Mutating an antibody Fv against a Patiria pectinifera SRCR domain

The target is the SRCR domain of a scavenger receptor cysteine-rich domain superfamily protein from Patiria pectinifera.

Target sequence: IRLALDDSSSNLPKGRVEIVYNGVWGRICGTDWDLNDANVLCRQLYNSTAESVHSFKNGSGPILLSNFKCTGSESNIFDCTHNPWGDYTCDDADAAVVCR

Starting Fv, numbered sequentially along each chain: VH: DVQLQESGPSLVKPSQTLSLTCSVTGDSVTSRYWSWIRKFPGNRLEYMGFVDREGDTDYNPSLKSRISITRDTSKNQYYLDLNSVTTEDTATYYCANRQGVYWGQGTLVTVSA VL: DIVLTQSPATLSVTPGNSVSLSCRASQSVEVDLHWYQQKSHESPRLLIKYAFMRVSGIPSRFSGSGSGTDFTLSINSVETEDFGMYFCQQSLSDPRTFGGGTKLEIK

Modelled complex:
């Protein structure tokens, strides 16, 4: 998992969430992506909390995961409840974070 | 299950506005991106534009001065208006979701004097 | 606009044989290339999305490959129901664009 960092003058890490499954890079649908989910990711990647879940311009590749239901205490984003790895339609912006 | 159905006139005179309706069932018109696509005689497909969940639109630049895509959330419908048509606008018109998973059956519109 | 060029324009095949249809993009579309089938008097049917991901319910004889600018739709052991038009479509850049199509017809 990685952050496609936004080219901004911000001093905070921010960008779209990108994931890989079976050699395919893809995206997470932002519809159900909330601050609990973002906090787990920011802690995992930067040992920090999330400031926001702002949606950015959509990226390339398939939507591989959706419906994350993190409690916020998980140590790895993939320990959160989520829909099975697959192929989803998404009529929303990609999942994104701003980490503190 | 999501279903789409186009409706509107099959014949439009040159210089008039072509107006079509897409009726959506099985989902809210505000829950997806919805598009219009047309197929010309000779099997050429053209992506005309879409309306997003917020009601904002994105149009093919080739049509931008003539096209309007709108929606009515109370009727669960979205619409195509294409102004100042010519015989070159004769085509089969489809409504579809942005990802192309759900399509209407298409409606042939002929532009003729 | 990204131009998609499909070749051949017409492909004649005896049922049971395998075919490959080509789609070439004027600039990279990464993996954001999709394949549709359209039979006479029907709406387009999505077969393959994101270059290689077969849509649920599509027979396994259909497969896709490629990335960047060169893409292939393969049909292993063509059946009589497979004859019709095939279009590629890119979704990386707006406006989304379609290829000119390949007609698959009986030899």
């Amino acid at each position: 998992i990685r952050l496609a960092l936004d080219d901004s003058s911000s001093n905070l890490p921010k960008g779209r969430v990108e994931i890989v499954y079976n050699g395919v890079w893809g995206r997470i649908c932002g519809t159900d992506w909330d601050l609990n989910d973002a906090n787990v990711l920011c802690r995992q990647l930067y040992n920090s909390t999330a400031e926001s879940v702002h949606s950015f311009k959509n990226g390339s590749g398939p939507i591989l995961l959706s419906n994350f239901k993190c409690t916020g205490s998980e140590s790895n984003i993939f320990d959160c409840t989520h829909n099975p790895w697959g192929d989803y339609t998404c009529d929303d912006a990609d999942a994104a974070v701003v980490c503190r | 299950d999501v279903q789409l159905q186009e409706s509107g006139p099959s014949l439009v005179k040159p210089s008039q506005t072509l107006s079509l309706t897409c009726s959506v069932t099985g989902d809210s018109v505000t829950s997806r991106y919805w598009s219009w696509i047309r197929k010309f005689p000779g099997n050429r497909l053209e992506y005309m534009g879409f309306v997003d969940r917020e009601g904002d639109t994105d149009y093919n630049p080739s049509l931008k001065s003539r096209i309007s895509i709108t929606r009515d959330t109370s009727k669960n419908q979205y619409y195509l208006d294409l102004n100042s048509v010519t015989t070159e606008d004769t085509a089969t018109y489809y409504c579809a979701n942005r990802q192309g998973v759900y399509w209407g059956q298409g409606t042939l519109v002929t532009v003729s004097a | 606009d990204i131009v998609l060029t499909q070749s051949p324009a017409t492909l004649s095949v005896t049922p049971g044989n395998s075919v490959s249809l080509s789609c070439r993009a004027s600039q990279s579309v990464e993996v954001d290339l999709h394949w549709y089938q359209q039979k006479s008097h029907e709406s387009p049917r999505l077969l393959i999305k994101y270059a290689f991901m077969r849509v649920s319910g599509i027979p396994s004889r259909f497969s896709g490959s490629g990335s960047g600018t060169d893409f292939t739709l393969s049909i292993n052991s063509v059946e009589t129901e497979d004859f019709g038009m095939y279009f590629c479509q890119q979704s990386l850049s707006d406006p989304r664009t379609f290829g000119g199509g390949t007609k698959l017809e009986i030899k």

All structures and binding effects described here are computed, and none is measured.

Mutant 1. Combining VH R53->K with VL D32->N, F52->L and M53->F gives a predicted loss, so the starting Fv remains the template. In that template, VH R53 forms a salt bridge with target D92, and VL D32 hydrogen-bonds to target S60 and the G61 backbone. VL F52 rests on target V24, and VL M53 on target P62 and D87. The mutant cannot be placed reliably, so the damage cannot be traced to any one of these fairly conservative swaps.

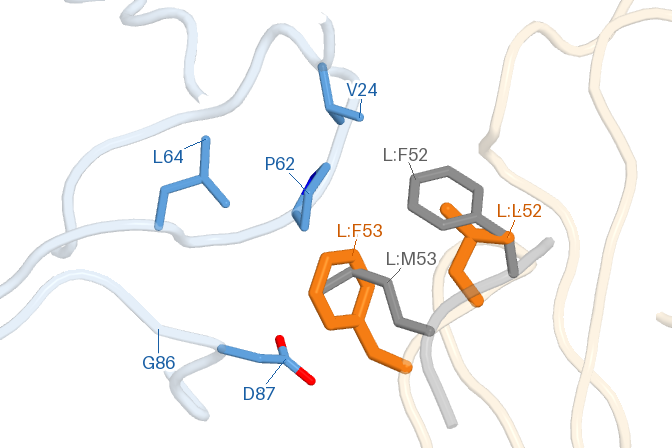
VL M53->F and F52->L near target V24, P62 and D87, with old side chains gray, new ones orange and target residues blue. Here and below, any dashes link polar atoms that lie close in one sampled model; the text counts only contacts that most of the models share.

Mutant 2. VL V31->I and F52->T produce a predicted loss and are dropped. VL V31 only grazes target S60, G61 and P62, whereas VL F52 covers target V24. A small, polar threonine is probably a poor substitute for that ring, though there is no dependable model of the mutant complex to check.

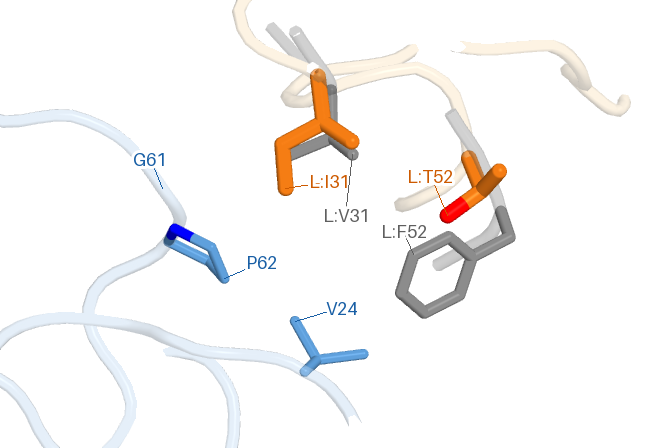
VL V31->I and F52->T beside target V24, G61 and P62.

Mutant 3. With VL F52->I and S91->D, the result is a predicted loss, and the template stands. Isoleucine keeps position 52 hydrophobic but lacks the flat face that meets target V24. Aspartate adds a charge at a position with no stable target contact. Either could hurt, and the binding mode is too uncertain to say which.

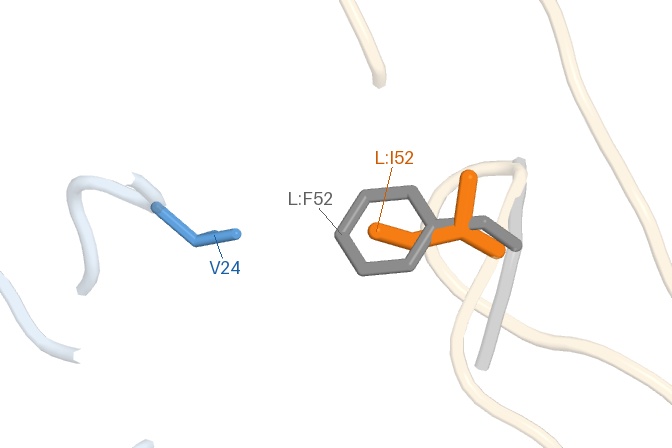
VL F52->I next to target V24.

Mutant 4. VL E30->K and K49->H bring a predicted gain, making this the template. At VL framework position 49, the salt bridge to target D87 gives way to a hydrogen bond plus packing, which suggests that a compact polar ring fits better than a flexible cation. VL K30 loses the glutamate's hydrogen bond to target S60. The VH contacts shift too: Y33 and R53 now pack against target D92, and N97 hydrogen-bonds to target D91. In exchange, target D91 loses its packing with VH R53 and its hydrogen bonds with VH Q99 and the VH Y33 backbone. Neither mutation can be credited alone.

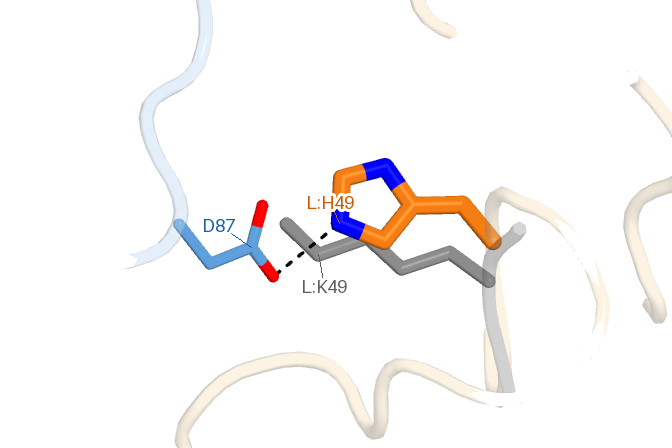
VL K49->H next to target D87.

Mutant 5. VH R98->G together with VL R54->G causes a large predicted loss, and neither is kept. In the template, VH R98 hydrogen-bonds to target N58, while VL R54 merely brushes target D87. Glycine removes both side chains and may loosen the loops, but that is an inference, as no trustworthy pose emerges.

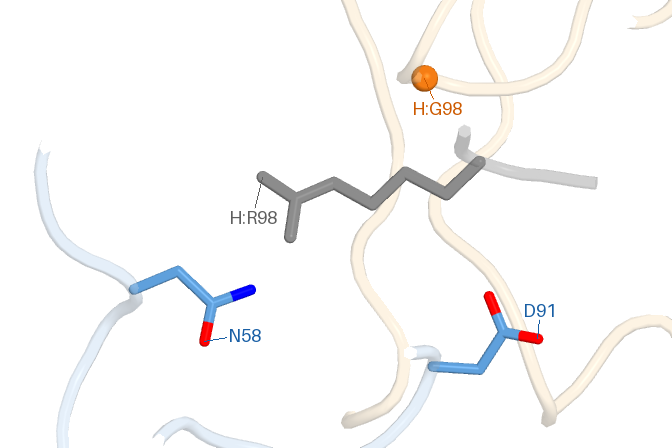
VH R98->G with target N58 and D91.

Mutant 6. VH Q99->L with VL V31->I and S91->T yields a predicted gain, and all three join the template. VH L99 gives up the glutamine's hydrogen bond to the target C90 backbone and packs along target T89, C90 and D91. The VH Y33 backbone also recovers its bond to target D91. VL I31, one carbon larger than valine, reaches target P62, while VL T91 makes no lasting target contact. Better nonpolar fit is a plausible reason for the combined gain.

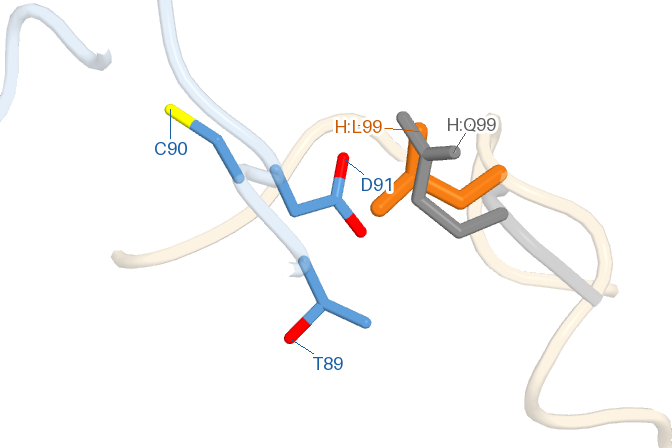
VH Q99->L beside target T89, C90 and D91.

Mutant 7. VH L99->R plus VL H49->K and F52->L comes out as a predicted loss, leaving the template unchanged. VH R99 packs only against target D91 and forms no salt bridge with it, and the VH Y33 backbone bond disappears. VL K49 restores the salt bridge to target D87 without the histidine's packing, and VL L52 loses hold of target V24. The added positive charge apparently fails to repay the lost packing, even on this acidic surface.

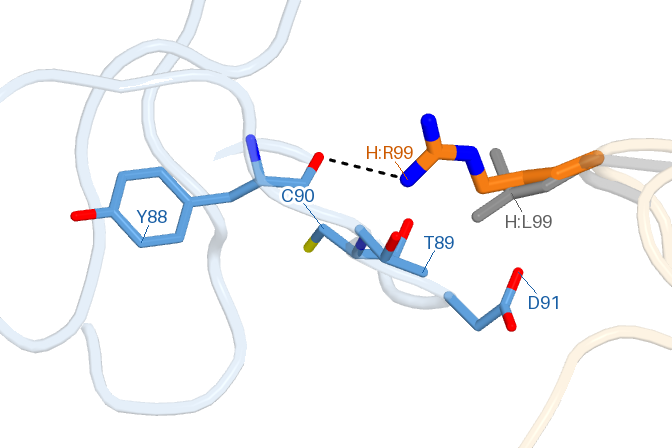
VH L99->R with target Y88, T89, C90 and D91.

Mutant 8. VH D52->Y and R98->S, combined with VL I31->P and D32->E, lead to a large predicted loss and are discarded. The template holds target K57 twice, through a salt bridge from VH D52 and a hydrogen bond from VH R98 to its backbone. Tyrosine lacks the charge, and serine probably lacks the reach. Proline and the longer glutamate may also disturb the VL fit along target S60 to P62, although the mutant's placement is unresolved.

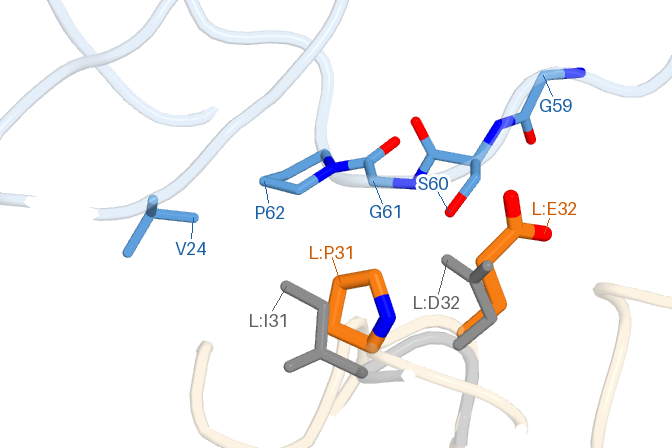
VL D32->E and I31->P, laid onto the template's pose, near target V24, S60, G61 and P62.

Mutant 9. Reverting VH L99->Q while adding VL K30->R and M53->K gives a large predicted loss, so the template stays. VH Q99 regains its bond to the target C90 backbone, but the leucine's packing goes, as does the VH Y33 backbone bond to target D91. VL R30 adds a hydrogen bond to target S60. VL K53 still lies against target P62 and D87, possibly at a cost for partly burying its charge. New hydrogen bonds do not guarantee a better design.

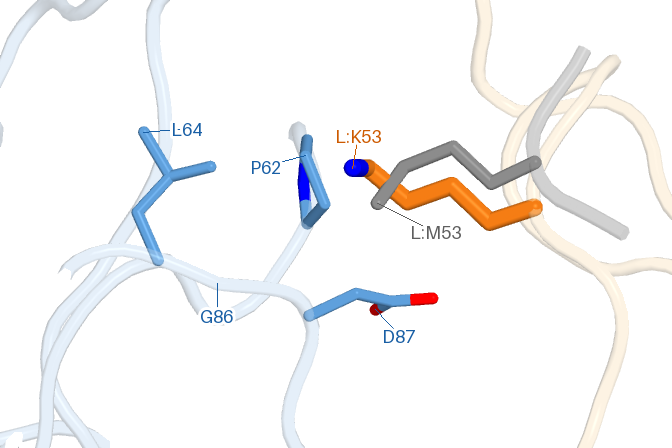
VL M53->K among target P62, L64, G86 and D87.

Mutant 10. For VH R53->K and D56->E with VL D32->N and F52->L, the outcome is a large predicted loss, and nothing carries forward. The Fv is modelled in a different pose. VH K53 pairs with target D6 instead of D92, VL N32 bonds to the target N11 backbone, and VL L52 meets target Y46. VH E56 has no consistent partner. These contacts probably reflect a weakened fit at the original site.

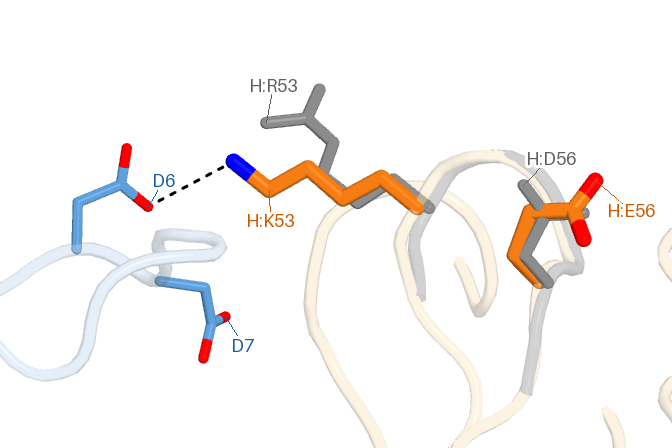
VH R53->K and D56->E near target D6 and D7, with the template laid onto the mutant's pose.

Mutant 11. VH D58->E and V101->I with VL R54->S and V55->L give a predicted gain and become the template. The clearest change is that VH I101 packs against target T89, which the shorter valine does not steadily reach. VH E58 and VL S54 only skim target K57 and D87, respectively, and VL L55 stays off the interface. The added packing is a likely contributor, though it is not tested alone.

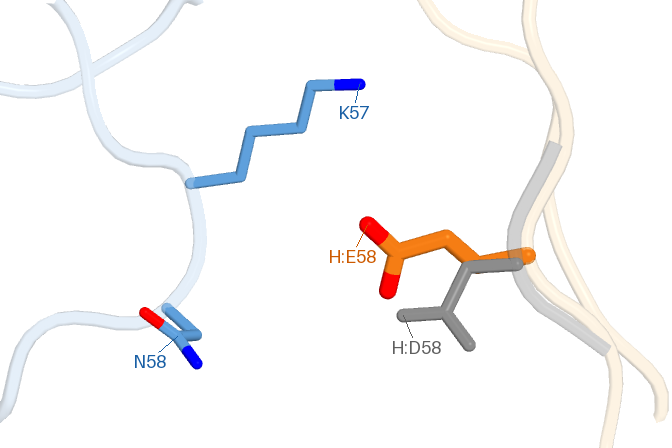
VH D58->E near target K57 and N58.

Mutant 12. VL H49->K and L92->K result in a large predicted loss and are set aside. VL K49 again trades a hydrogen bond and packing for a salt bridge with target D87, while VL position 92 remains marginal to target S60. Meanwhile, VH Y33 loses its bonds to target D91 and A93, and VH L99 comes off target T89. Together with mutants 4 and 7, this suggests that histidine at VL 49 better supports the neighbouring VH contacts.

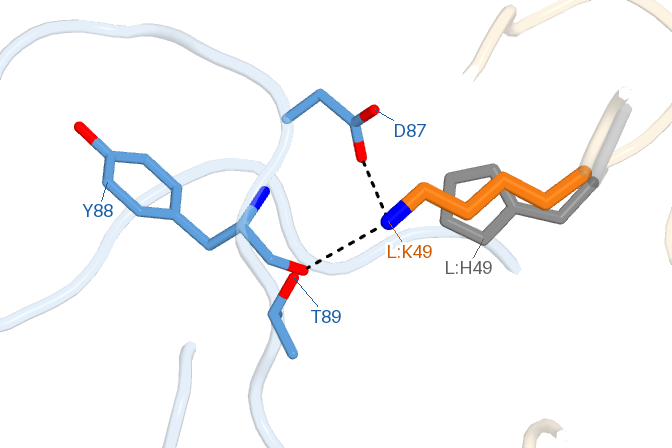
VL H49->K with target D87, Y88 and T89.

Mutant 13. Making Y33->R, D52->N, L99->G and I101->T, all in VH, brings a large predicted loss, and the template is retained. VH R33 hardly engages the target, whereas tyrosine packs against target D91 and D92 and bonds to the A93 backbone. Neutral VH N52 loses the salt bridge to target K57, and VH R98 lets go of that residue too. The smaller VH G99 and T101 give up the packing along target T89 to D91.

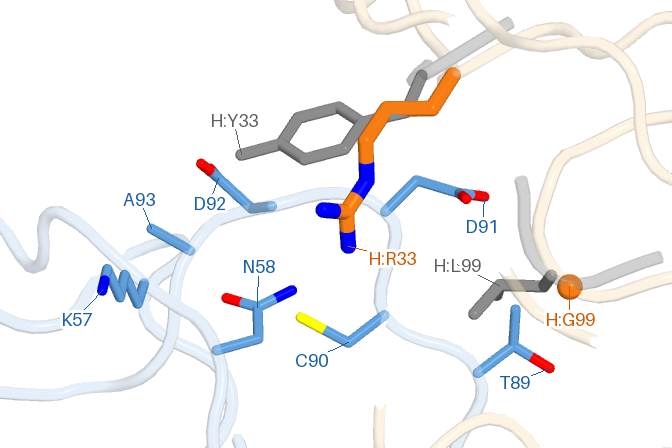
VH Y33->R and L99->G with target K57, N58 and T89 through A93.

Mutant 14. VH D52->S, E58->Y and L99->F with VL L92->A show a large predicted loss and are not adopted. Serine cannot replace the salt bridge to target K57, and phenylalanine may be too bulky for the leucine's place against target T89 to D91. The other two positions make only glancing contact in the template. Without a reliable mutant pose, these explanations stay tentative.

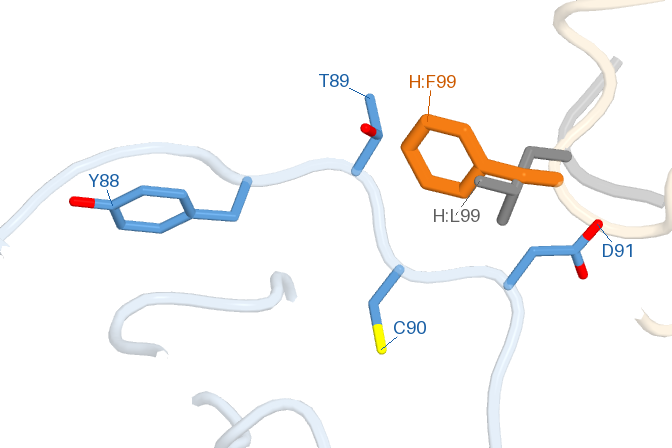
VH L99->F beside target Y88, T89, C90 and D91.

Mutant 15. Pairing VH R53->Y with VL I31->T produces a large predicted loss, so the template holds. Tyrosine removes the charge that pairs with target D92. Threonine adds polarity where VL I31 now lightly touches target V24 and P62. The missing salt bridge seems the likelier cause, but the modelled complex is too uncertain to confirm it.

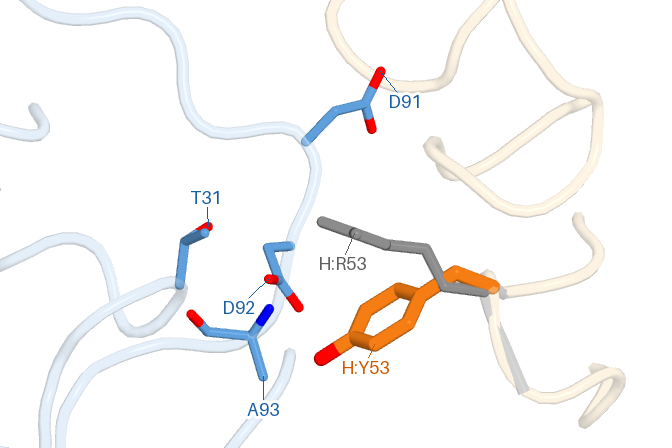
VH R53->Y, laid onto the template's pose, near target T31, D91, D92 and A93.

The best design is mutant 11, which also carries the mutations of mutants 4 and 6. It shows a large predicted gain over the start, with moderate confidence in its modelled interface.

Final Fv: VH: DVQLQESGPSLVKPSQTLSLTCSVTGDSVTSRYWSWIRKFPGNRLEYMGFVDREGDTEYNPSLKSRISITRDTSKNQYYLDLNSVTTEDTATYYCANRLGIYWGQGTLVTVSA VL: DIVLTQSPATLSVTPGNSVSLSCRASQSVKIDLHWYQQKSHESPRLLIHYAFMSLSGIPSRFSGSGSGTDFTLSINSVETEDFGMYFCQQTLSDPRTFGGGTKLEIK

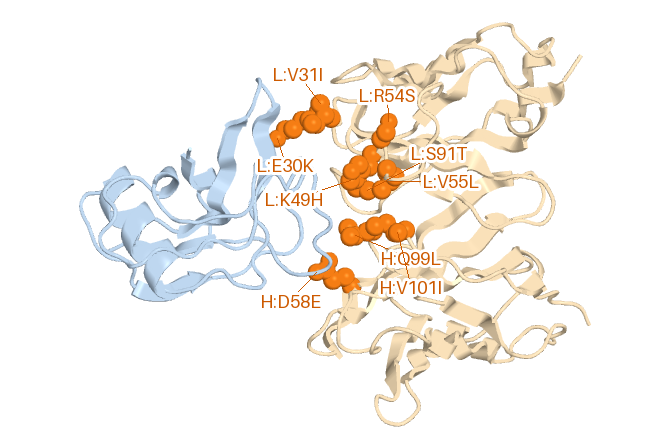
The final complex, with the target pale blue, the Fv pale orange and side chains that differ from the start as orange spheres.

The predictions favor close packing along target T89 to A93. That means medium-sized aliphatic side chains at VH L99 and I101, and a tyrosine at VH 33 that both packs and hydrogen-bonds, with VH R32 and N97 also meeting target D91. Charge appears useful at specific sites: acidic VH D52 opposite target K57, and VH R53 opposite target D92. The long VH R98 adds a bond to the target K57 backbone.

In VL, they favor histidine at 49 against target D87 and a short aspartate at 32 for target S60 and G61. Aromatic VL F52 covers target V24, and uncharged VL M53 lies against target P62 and D87. VL Y50, never varied, bonds to target R27 and packs against target G61 and P62.

Since every mutant changes several residues, the cautions are inferences. The predictions argue against lysine at VL 49, replacing the ring at VL 52, altering VL D32 or VH D52, R53 or R98, and putting a polar, charged, tiny or aromatic residue at VH 99. Above all, they disfavor giving up packing just to place a positive charge near one of this target's aspartates.